# Mutating a nanobody against lipoate--protein ligase

The target is lipoate--protein ligase from Candidatus Bathyarchaeota archaeon.

Target sequence: MCTPIKNGQTDLALSRQRIHTADYKAPGGKLVRVTIIEDSGIIRQAQITGDFFLLPEESLTRLEQSLIGIMITESAVKKVVDDFFTETGAQGLGVTREDFAKAITSVKEPD

Starting nanobody, numbered sequentially along the chain: QVQLQESGGGLVQPGGSLRLSCAASGTTVKHDAMGWYRQAPGKERELVASITFFDSTVYAESVEGRFTISRDNVKNTLYLQMNSLKPEDTAMYYCRDFNYLSWGQGTQVTVSS

Predicted complex (target, then binder):
Amino acid sequence: MCTPIKNGQTDLALSRQRIHTADYKAPGGKLVRVTIIEDSGIIRQAQITGDFFLLPEESLTRLEQSLIGIMITESAVKKVVDDFFTETGAQGLGVTREDFAKAITSVKEPD
Amino acid sequence: QVQLQESGGGLVQPGGSLRLSCAASGTTVKHDAMGWYRQAPGKERELVASITFFDSTVYAESVEGRFTISRDNVKNTLYLQMNSLKPEDTAMYYCRDFNYLSWGQGTQVTVSS
Repeated sequence: MCTPIKNGQTDLALSRQRIHTADYKAPGGKLVRVTIIEDSGIIRQAQITGDFFLLPEESLTRLEQSLIGIMITESAVKKVVDDFFTETGAQGLGVTREDFAKAITSVKEPD
Repeated sequence: QVQLQESGGGLVQPGGSLRLSCAASGTTVKHDAMGWYRQAPGKERELVASITFFDSTVYAESVEGRFTISRDNVKNTLYLQMNSLKPEDTAMYYCRDFNYLSWGQGTQVTVSS
């Protein structure tokens, strides 16, 4: 039996939403900017921008999608980013998969 | 509107296994980021396992190695295989589709001697 969405209780469960932003300078000089909406301990939405190239061009949107649902921990982020690059074969110019993982994790670090 | 129905909970002895199911309607589970949460009495809900758009899986440290999240796109169902259950796994278990605000009704898991 399907349970309908409970009125008002779903909103209370989401009252802990937080927005995180960080800039990460990769060793190759490229900027990776990450903005994350965190909800109930997990990434609900991610936006990654910067002066890098990630090919094919649609790969960046798919990387952003792949982050939805994970905690912002080094192990979870590294695993998901690694899986993304392995599964899709995407290639970064001037950035590595490790650079993306560090950029994403850095949203939780004090500046 | 997305609707989720959990099942498969029950009473089990420590060391036992259970497989939870979450049947979805109003969406397909394929490519949705989804997860299982649990809530023990007097505690807040905590994420136990999640599966991402590309089927990467992520686990809470307390369950890693014992629990496995998966989905069956034909049955439109998310699963949580729970092995080596411990009394501290006792909780109401909920599935969630992270693309929507939906929660399921929950299914109780009780691990006791």

All structures and binding effects described here are computed, not measured.

## The CDR loops

Variant 1. In the binder's CDR2, S50 hydrogen-bonds to the backbone of target G69, and F53 rests against target Q65. What do S50->V and F53->S do together?

Prediction: The variant ranks far worse than the starting design, which remains the current lead. It cannot be placed reliably on the target. Valine lacks the hydroxyl that bonds to G69, a plausible cause, although the loss of the ring at 53 may contribute.

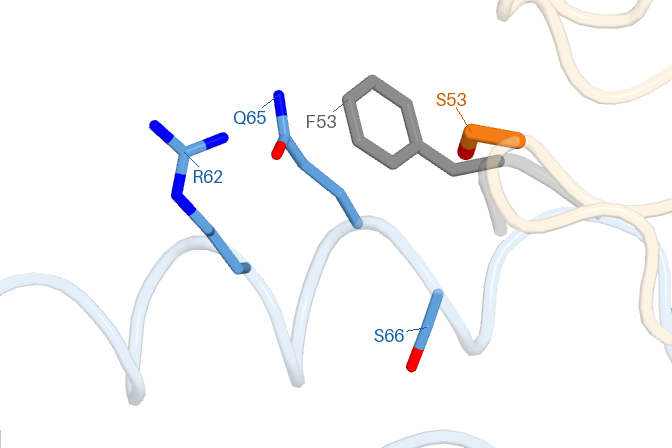
F53->S overlaid on the lead's pose, with the old side chain gray, the new one orange, and target R62, Q65 and S66 blue. Throughout, dashed lines are the polar contacts of just the one model drawn; the discussion ignores those that don't recur across predictions.

Variant 2. Binder A33, in CDR1, touches target I68, while S102, in CDR3, has no lasting contact. How does a design with A33->E and S102->V fare?

Prediction: Computed binding goes down sharply, and no dependable bound structure emerges. The likelier cause is the glutamate, which puts a larger, charged group beside the hydrophobic I68.

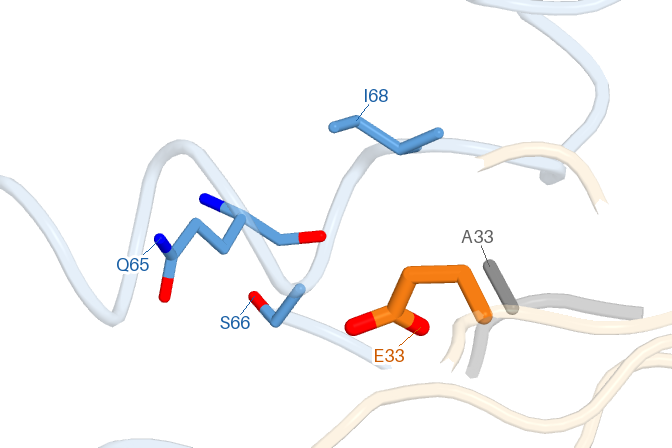
A33->E beside target Q65, S66 and I68.

Variant 3. S50->W replaces the serine bonded to target G69, and L101->H replaces a CDR3 leucine that grazes target R44. What follows?

Prediction: Predicted affinity decreases greatly, and the binding geometry is uncertain. Serine sits close to the target backbone, where there is probably too little room for tryptophan. The histidine's effect cannot be separated out.

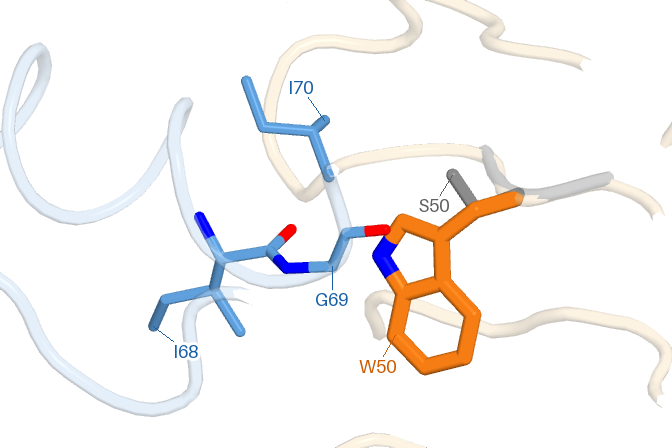
S50->W overlaid on the lead's pose, near target I68, G69 and I70.

Variant 4. In CDR2, F54 lies against target R62, F84 and T88. Binder S56 touches target V80 and D83 and hydrogen-bonds to the latter. What is the effect of F54->V with S56->D?

Prediction: This pair ranks far worse, with no trustworthy model of the complex. An aspartate at 56 would likely repel target D83, and valine may be too short to reach the surface that the phenyl ring covers.

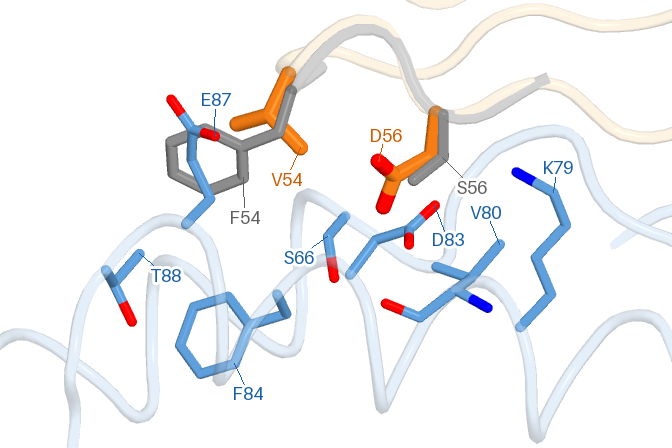
F54->V and S56->D overlaid on the lead's pose, near target V80, D83, F84 and T88.

Variant 5. F53->N removes the ring next to target Q65, and S56->Y changes the serine next to target V80 and D83. Which way does computed binding move?

Prediction: It goes down steeply, and the nanobody's position is unresolved. Tyrosine keeps a hydroxyl but carries it much farther from the backbone, so it probably cannot reproduce serine's bond to D83. The asparagine may add to the loss.

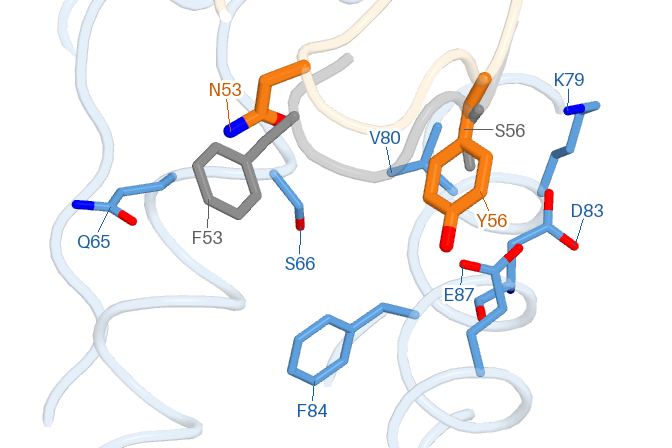
S56->Y and F53->N with target Q65, S66, V80 and D83.

Variant 6. In CDR3, F98 covers target I42 and G69, and L101 brushes target R44. What happens with F98->T and L101->Y?

Prediction: There is a large decrease in predicted affinity, and no clear binding mode. Glycine leaves the target backbone exposed for a flat ring to lie on. Threonine probably covers too little of this patch, and adding a ring at 101 does not rescue the design.

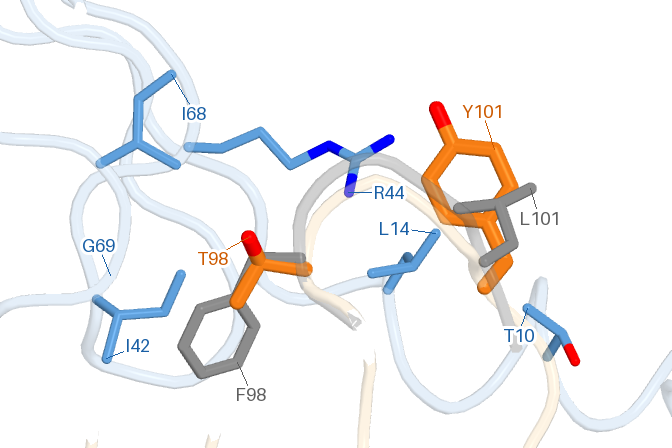
F98->T and L101->Y overlaid on the lead's pose, near target I42, R44 and G69.

Variant 7. Binder F54 contacts target R62, F84 and T88, and V58, also in CDR2, contacts target I70 and A76. How do F54->K and V58->L rank?

Prediction: They rank far worse, leaving no reliable contacts to inspect. Lysine would bring a positive charge near R62 and give the hydrophobic F84 a poorer partner. That seems a greater disturbance than the modest enlargement at 58.

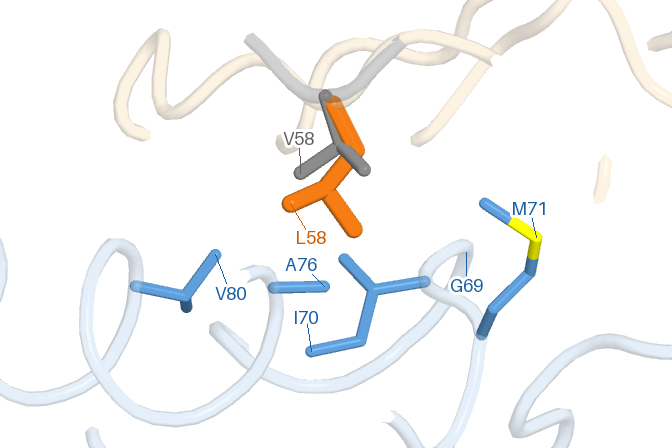
V58->L overlaid on the lead's pose, near target I70, A76 and V80.

Variant 8. A33->V enlarges the residue touching target I68, and T52->V alters a CDR2 residue touching target V80. What is the expected result?

Prediction: Computed binding goes down a long way, and the complex is poorly defined. Valine may crowd position 33. At 52 it is about the size of threonine but trades a hydroxyl for a methyl, so polarity may matter there.

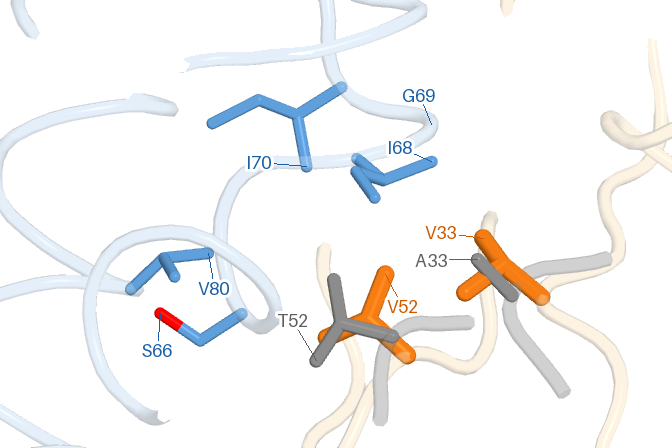
T52->V and A33->V with target I68, G69, I70 and V80.

## CDR2 and the target helices

Variant 9. The starting design is still the current lead, with F53 against target Q65 and V58 against target I70 and A76. What do F53->T and V58->F bring?

Prediction: The variant ranks better and becomes the current lead, carrying both mutations forward. T53 makes no lasting contact, while F58 keeps I70 and A76 and also reaches target K79 and V80.

The nanobody shifts. Framework Y37 now touches target S40 and hydrogen-bonds to its backbone, and framework L47 meets target M71. In exchange, binder F54 leaves target F84 and T88, and S56 loses its bond to target D83. The broader hydrophobic contact at 58 and the new framework contacts may outweigh these losses.

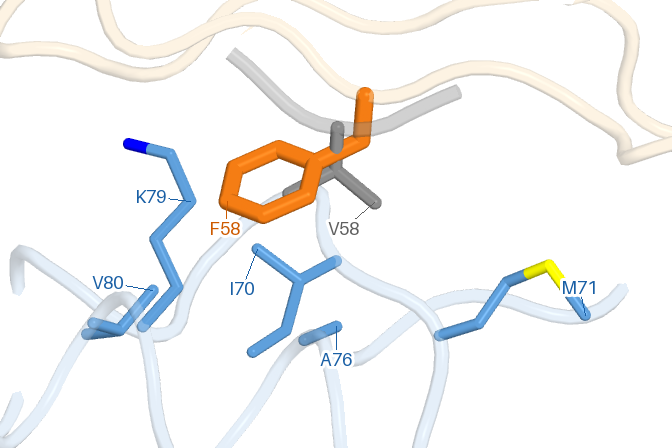
V58->F among target I70, M71, A76, K79 and V80.

Variant 10. Binder T52 now only skims target S66, I68 and I70, and the backbone of N99, in CDR3, hydrogen-bonds to target R44. What comes of T52->V and N99->P?

Prediction: Predicted affinity decreases sharply. V52 settles against target G69 and I70, while P99 hardly reaches R44. As the binder moves, T53 meets target S66, and F54 trades target R62, Q65 and S66 for D83 and E87. Proline restricts the backbone and has no amide hydrogen, which could explain the lost bond, and the acidic neighbors may suit F54 poorly.

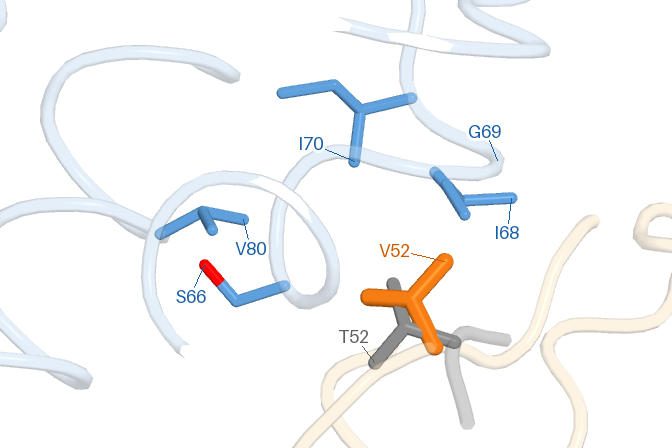
T52->V with target S66, I68, G69 and I70.

Variant 11. In the current lead, T52 lightly touches target S66, I68 and I70, and F54 leans on target R62, Q65 and S66. How does T52->I with F54->L compare?

Prediction: It ranks far worse, and no placement is convincing. Isoleucine adds bulk and removes the hydroxyl at 52, which may disturb the fit against the target loop. This pair alone cannot show whether leucine at 54 plays any part.

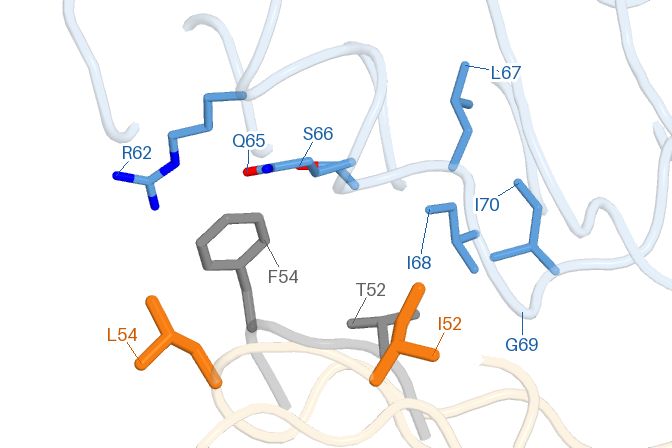
T52->I and F54->L overlaid on the lead's pose, near target R62, Q65, S66 and I68.

Variant 12. F54->Y adds a hydroxyl to the ring beside target R62, Q65 and S66. F58->W enlarges the ring beside target I70, A76, K79 and V80. What happens to predicted affinity?

Prediction: It decreases greatly, and the bound arrangement is in doubt. Both positions stay aromatic, so size or added polarity is the likely problem. Tryptophan may exceed the space at 58, or the tyrosine hydroxyl may lack a partner.

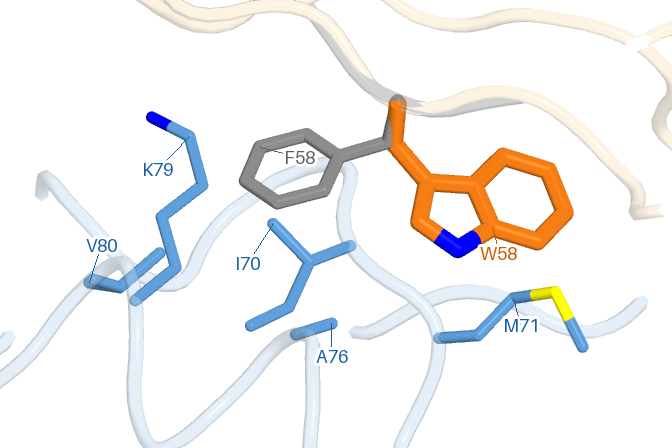
F58->W overlaid on the lead's pose, near target I70, A76, K79 and V80.

Variant 13. T52->V changes the threonine skimming target S66, I68 and I70, and F54->W changes the ring against target R62, Q65 and S66. Where does this design rank?

Prediction: It ranks far worse than the current lead. In a shifted pose, V52 contacts target G69 and I70, T53 contacts target S66, and W54 moves to target D83, F84, E87 and T88. The rearrangement resembles that of variant 10, suggesting that their shared V52 encourages a less favorable fit despite the new contacts.

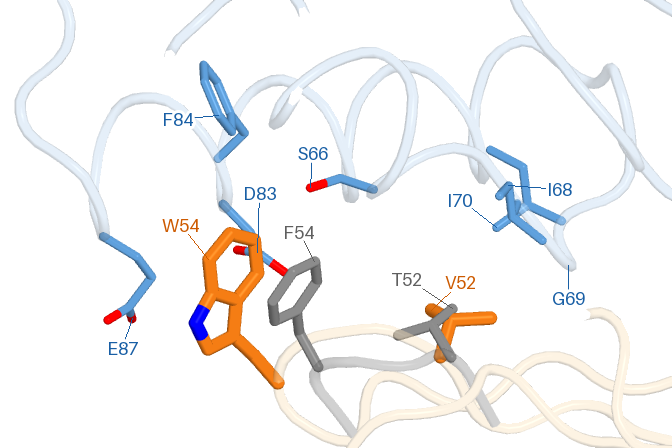
F54->W and T52->V with target G69, I70, D83, F84 and E87.

## Across the helices and the R44 strand

Variant 14. F58->V restores valine in place of the ring touching target I70, A76, K79 and V80. L101->D replaces a leucine that now lies against target R44. What is the combined effect?

Prediction: Computed binding goes up, and both mutations enter the current lead. D101 stays against R44 and forms a salt bridge with it, while V58 keeps I70 and A76. The pose shifts, so that binder T52 regains target V80 and S56 regains its contact and hydrogen bond with target D83. The framework contacts with target S40 and M71 disappear.

Pairing a negative side chain with arginine is a plausible source of the gain, but the restored CDR2 contacts may share the credit.

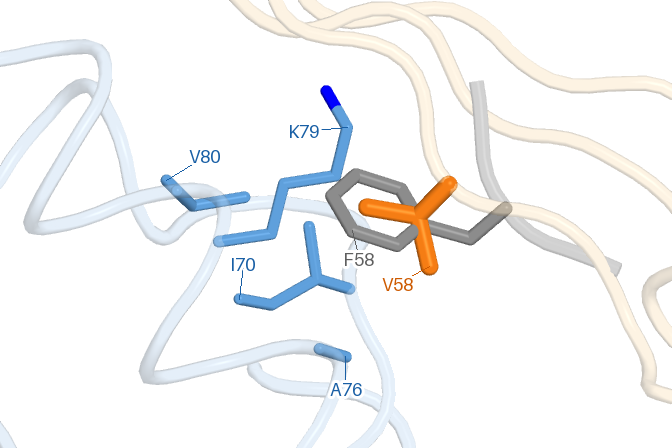
F58->V with target I70, A76, K79 and V80.

Variant 15. Binder T53 makes only glancing contact with target Q65 and S66, and F54 touches target R62, S66, F84 and T88. What do T53->F and F54->L do?

Prediction: Predicted affinity increases, making this variant the current lead. The restored F53 lies against R62 and Q65, and L54 against F84. The two seem to divide the surface, with the ring covering the long side chains of arginine and glutamine while leucine supplies a hydrophobic partner for F84. Because leucine is tolerated here, T52->I becomes the stronger suspect in variant 11, though the surrounding residues differ.

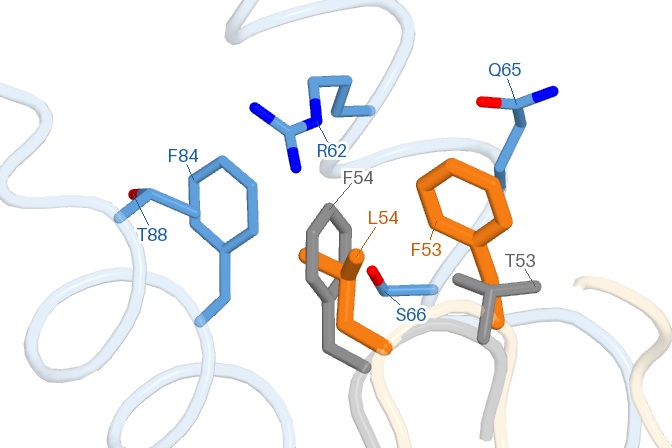
F54->L and T53->F with target R62, Q65, S66, F84 and T88.

Variant 16. In CDR3, R96 sits near the similarly charged target R44. Binder F98 covers target I42 and G69, and its backbone hydrogen-bonds to R44. How do R96->Y and F98->D fare?

Prediction: Computed binding goes down heavily, and no reliable complex is found. Any relief of charge repulsion is probably outweighed by replacing the ring with a carboxylate beside the hydrophobic I42. Variant 6 also points to a need for that ring.

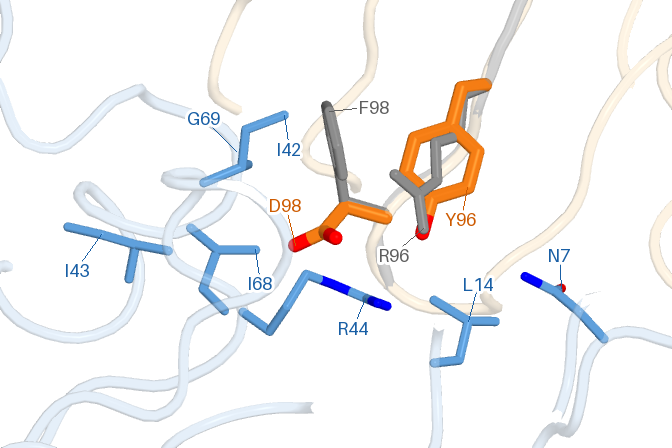
F98->D and R96->Y overlaid on the lead's pose, near target I42, R44 and G69.

Variant 17. S56->T adds a methyl to the serine that touches target V80 and bonds to target D83. D101->G removes the side chain paired with target R44. What is the outcome?

Prediction: The variant ranks worse. T56 keeps the serine's contacts and hydrogen bond and adds target K79, while G101 scarcely meets R44. Elsewhere, binder R96 gains a salt bridge with target D39, and T52 loses target V80. The missing bridge to R44 is the likeliest cause, although threonine may also unsettle CDR2.

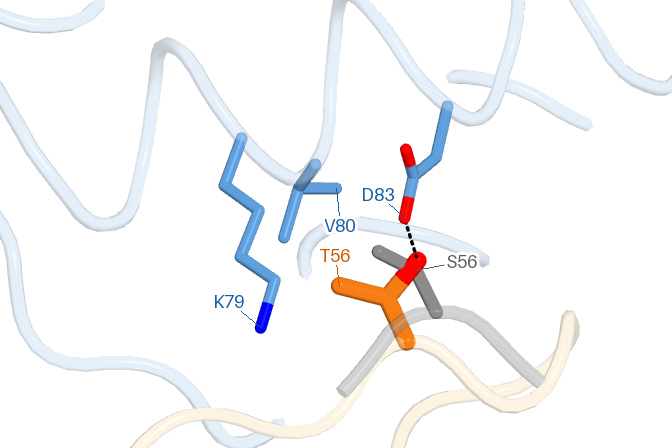
S56->T with target K79, V80 and D83.

Variant 18. Binder A33 rests against target I68, and T52 against target V80. What results from A33->V with T52->L?

Prediction: Predicted affinity decreases by a wide margin, and the nanobody has no well-defined position. Both mutations add hydrophobic bulk where small residues already reach the target, so crowding is a reasonable explanation.

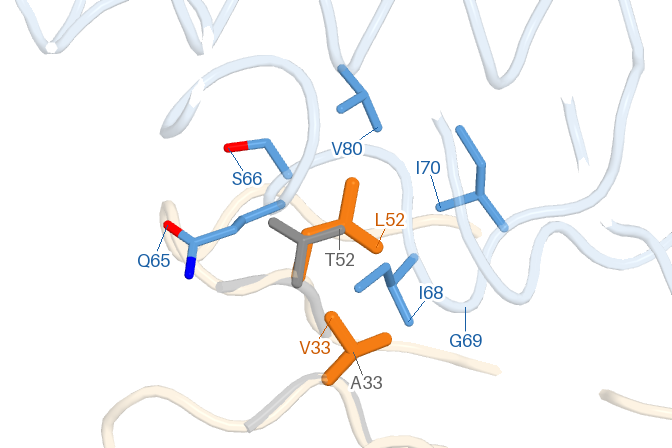
T52->L and A33->V overlaid on the lead's pose, near target I68, I70 and V80.

## The whole interface

The best design overall is variant 15, which ranks far better than the start and has a confidently modelled interface. Since positions 53 and 58 return to their original residues, its only net mutations are F54->L and L101->D.

Final sequence: QVQLQESGGGLVQPGGSLRLSCAASGTTVKHDAMGWYRQAPGKERELVASITFLDSTVYAESVEGRFTISRDNVKNTLYLQMNSLKPEDTAMYYCRDFNYDSWGQGTQVTVSS

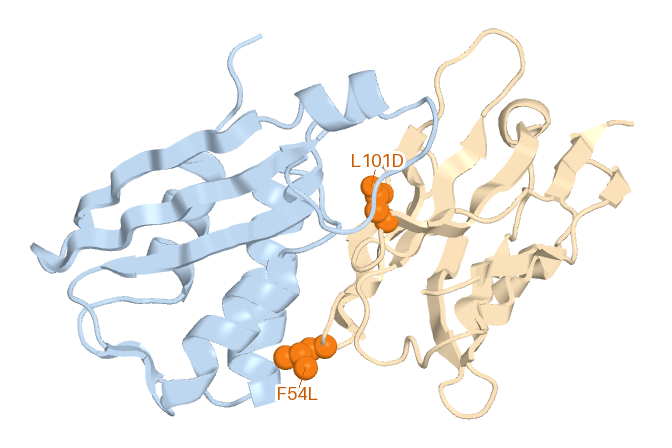
The final complex, with the target pale blue, the binder pale orange, and the side chains changed by F54->L and L101->D as orange spheres.

The predictions favor a CDR2 that lays hydrophobic side chains along the target helices and the adjoining loop: F53 on target R62 and Q65, L54 on target F84, and V58 on target I70 and A76. There is some latitude, since threonine at 53 and phenylalanine at 58 also appear in a better-ranked design. Small hydroxyl-bearing residues supply hydrogen bonds, from S50 to the backbone of target G69 and from S56 to target D83, and the T57 backbone adds one to target K79.

In CDR3, the predictions favor an aromatic ring at 98 over target I42 and G69, with framework L47 also meeting I42, and an acidic residue at 101 opposite target R44. They also favor keeping the small A33 beside target I68 and the polar T52 beside target V80, as every variant that changes either ranks far worse.

They disfavor extra bulk at binder positions 33 and 50, purely hydrophobic residues at 52, lysine or larger rings at 54, aspartate or tyrosine at 56, tryptophan at 58, loss of the ring at 98 and proline at 99. Every variant carries a pair of mutations, so each of these single-position preferences remains an inference.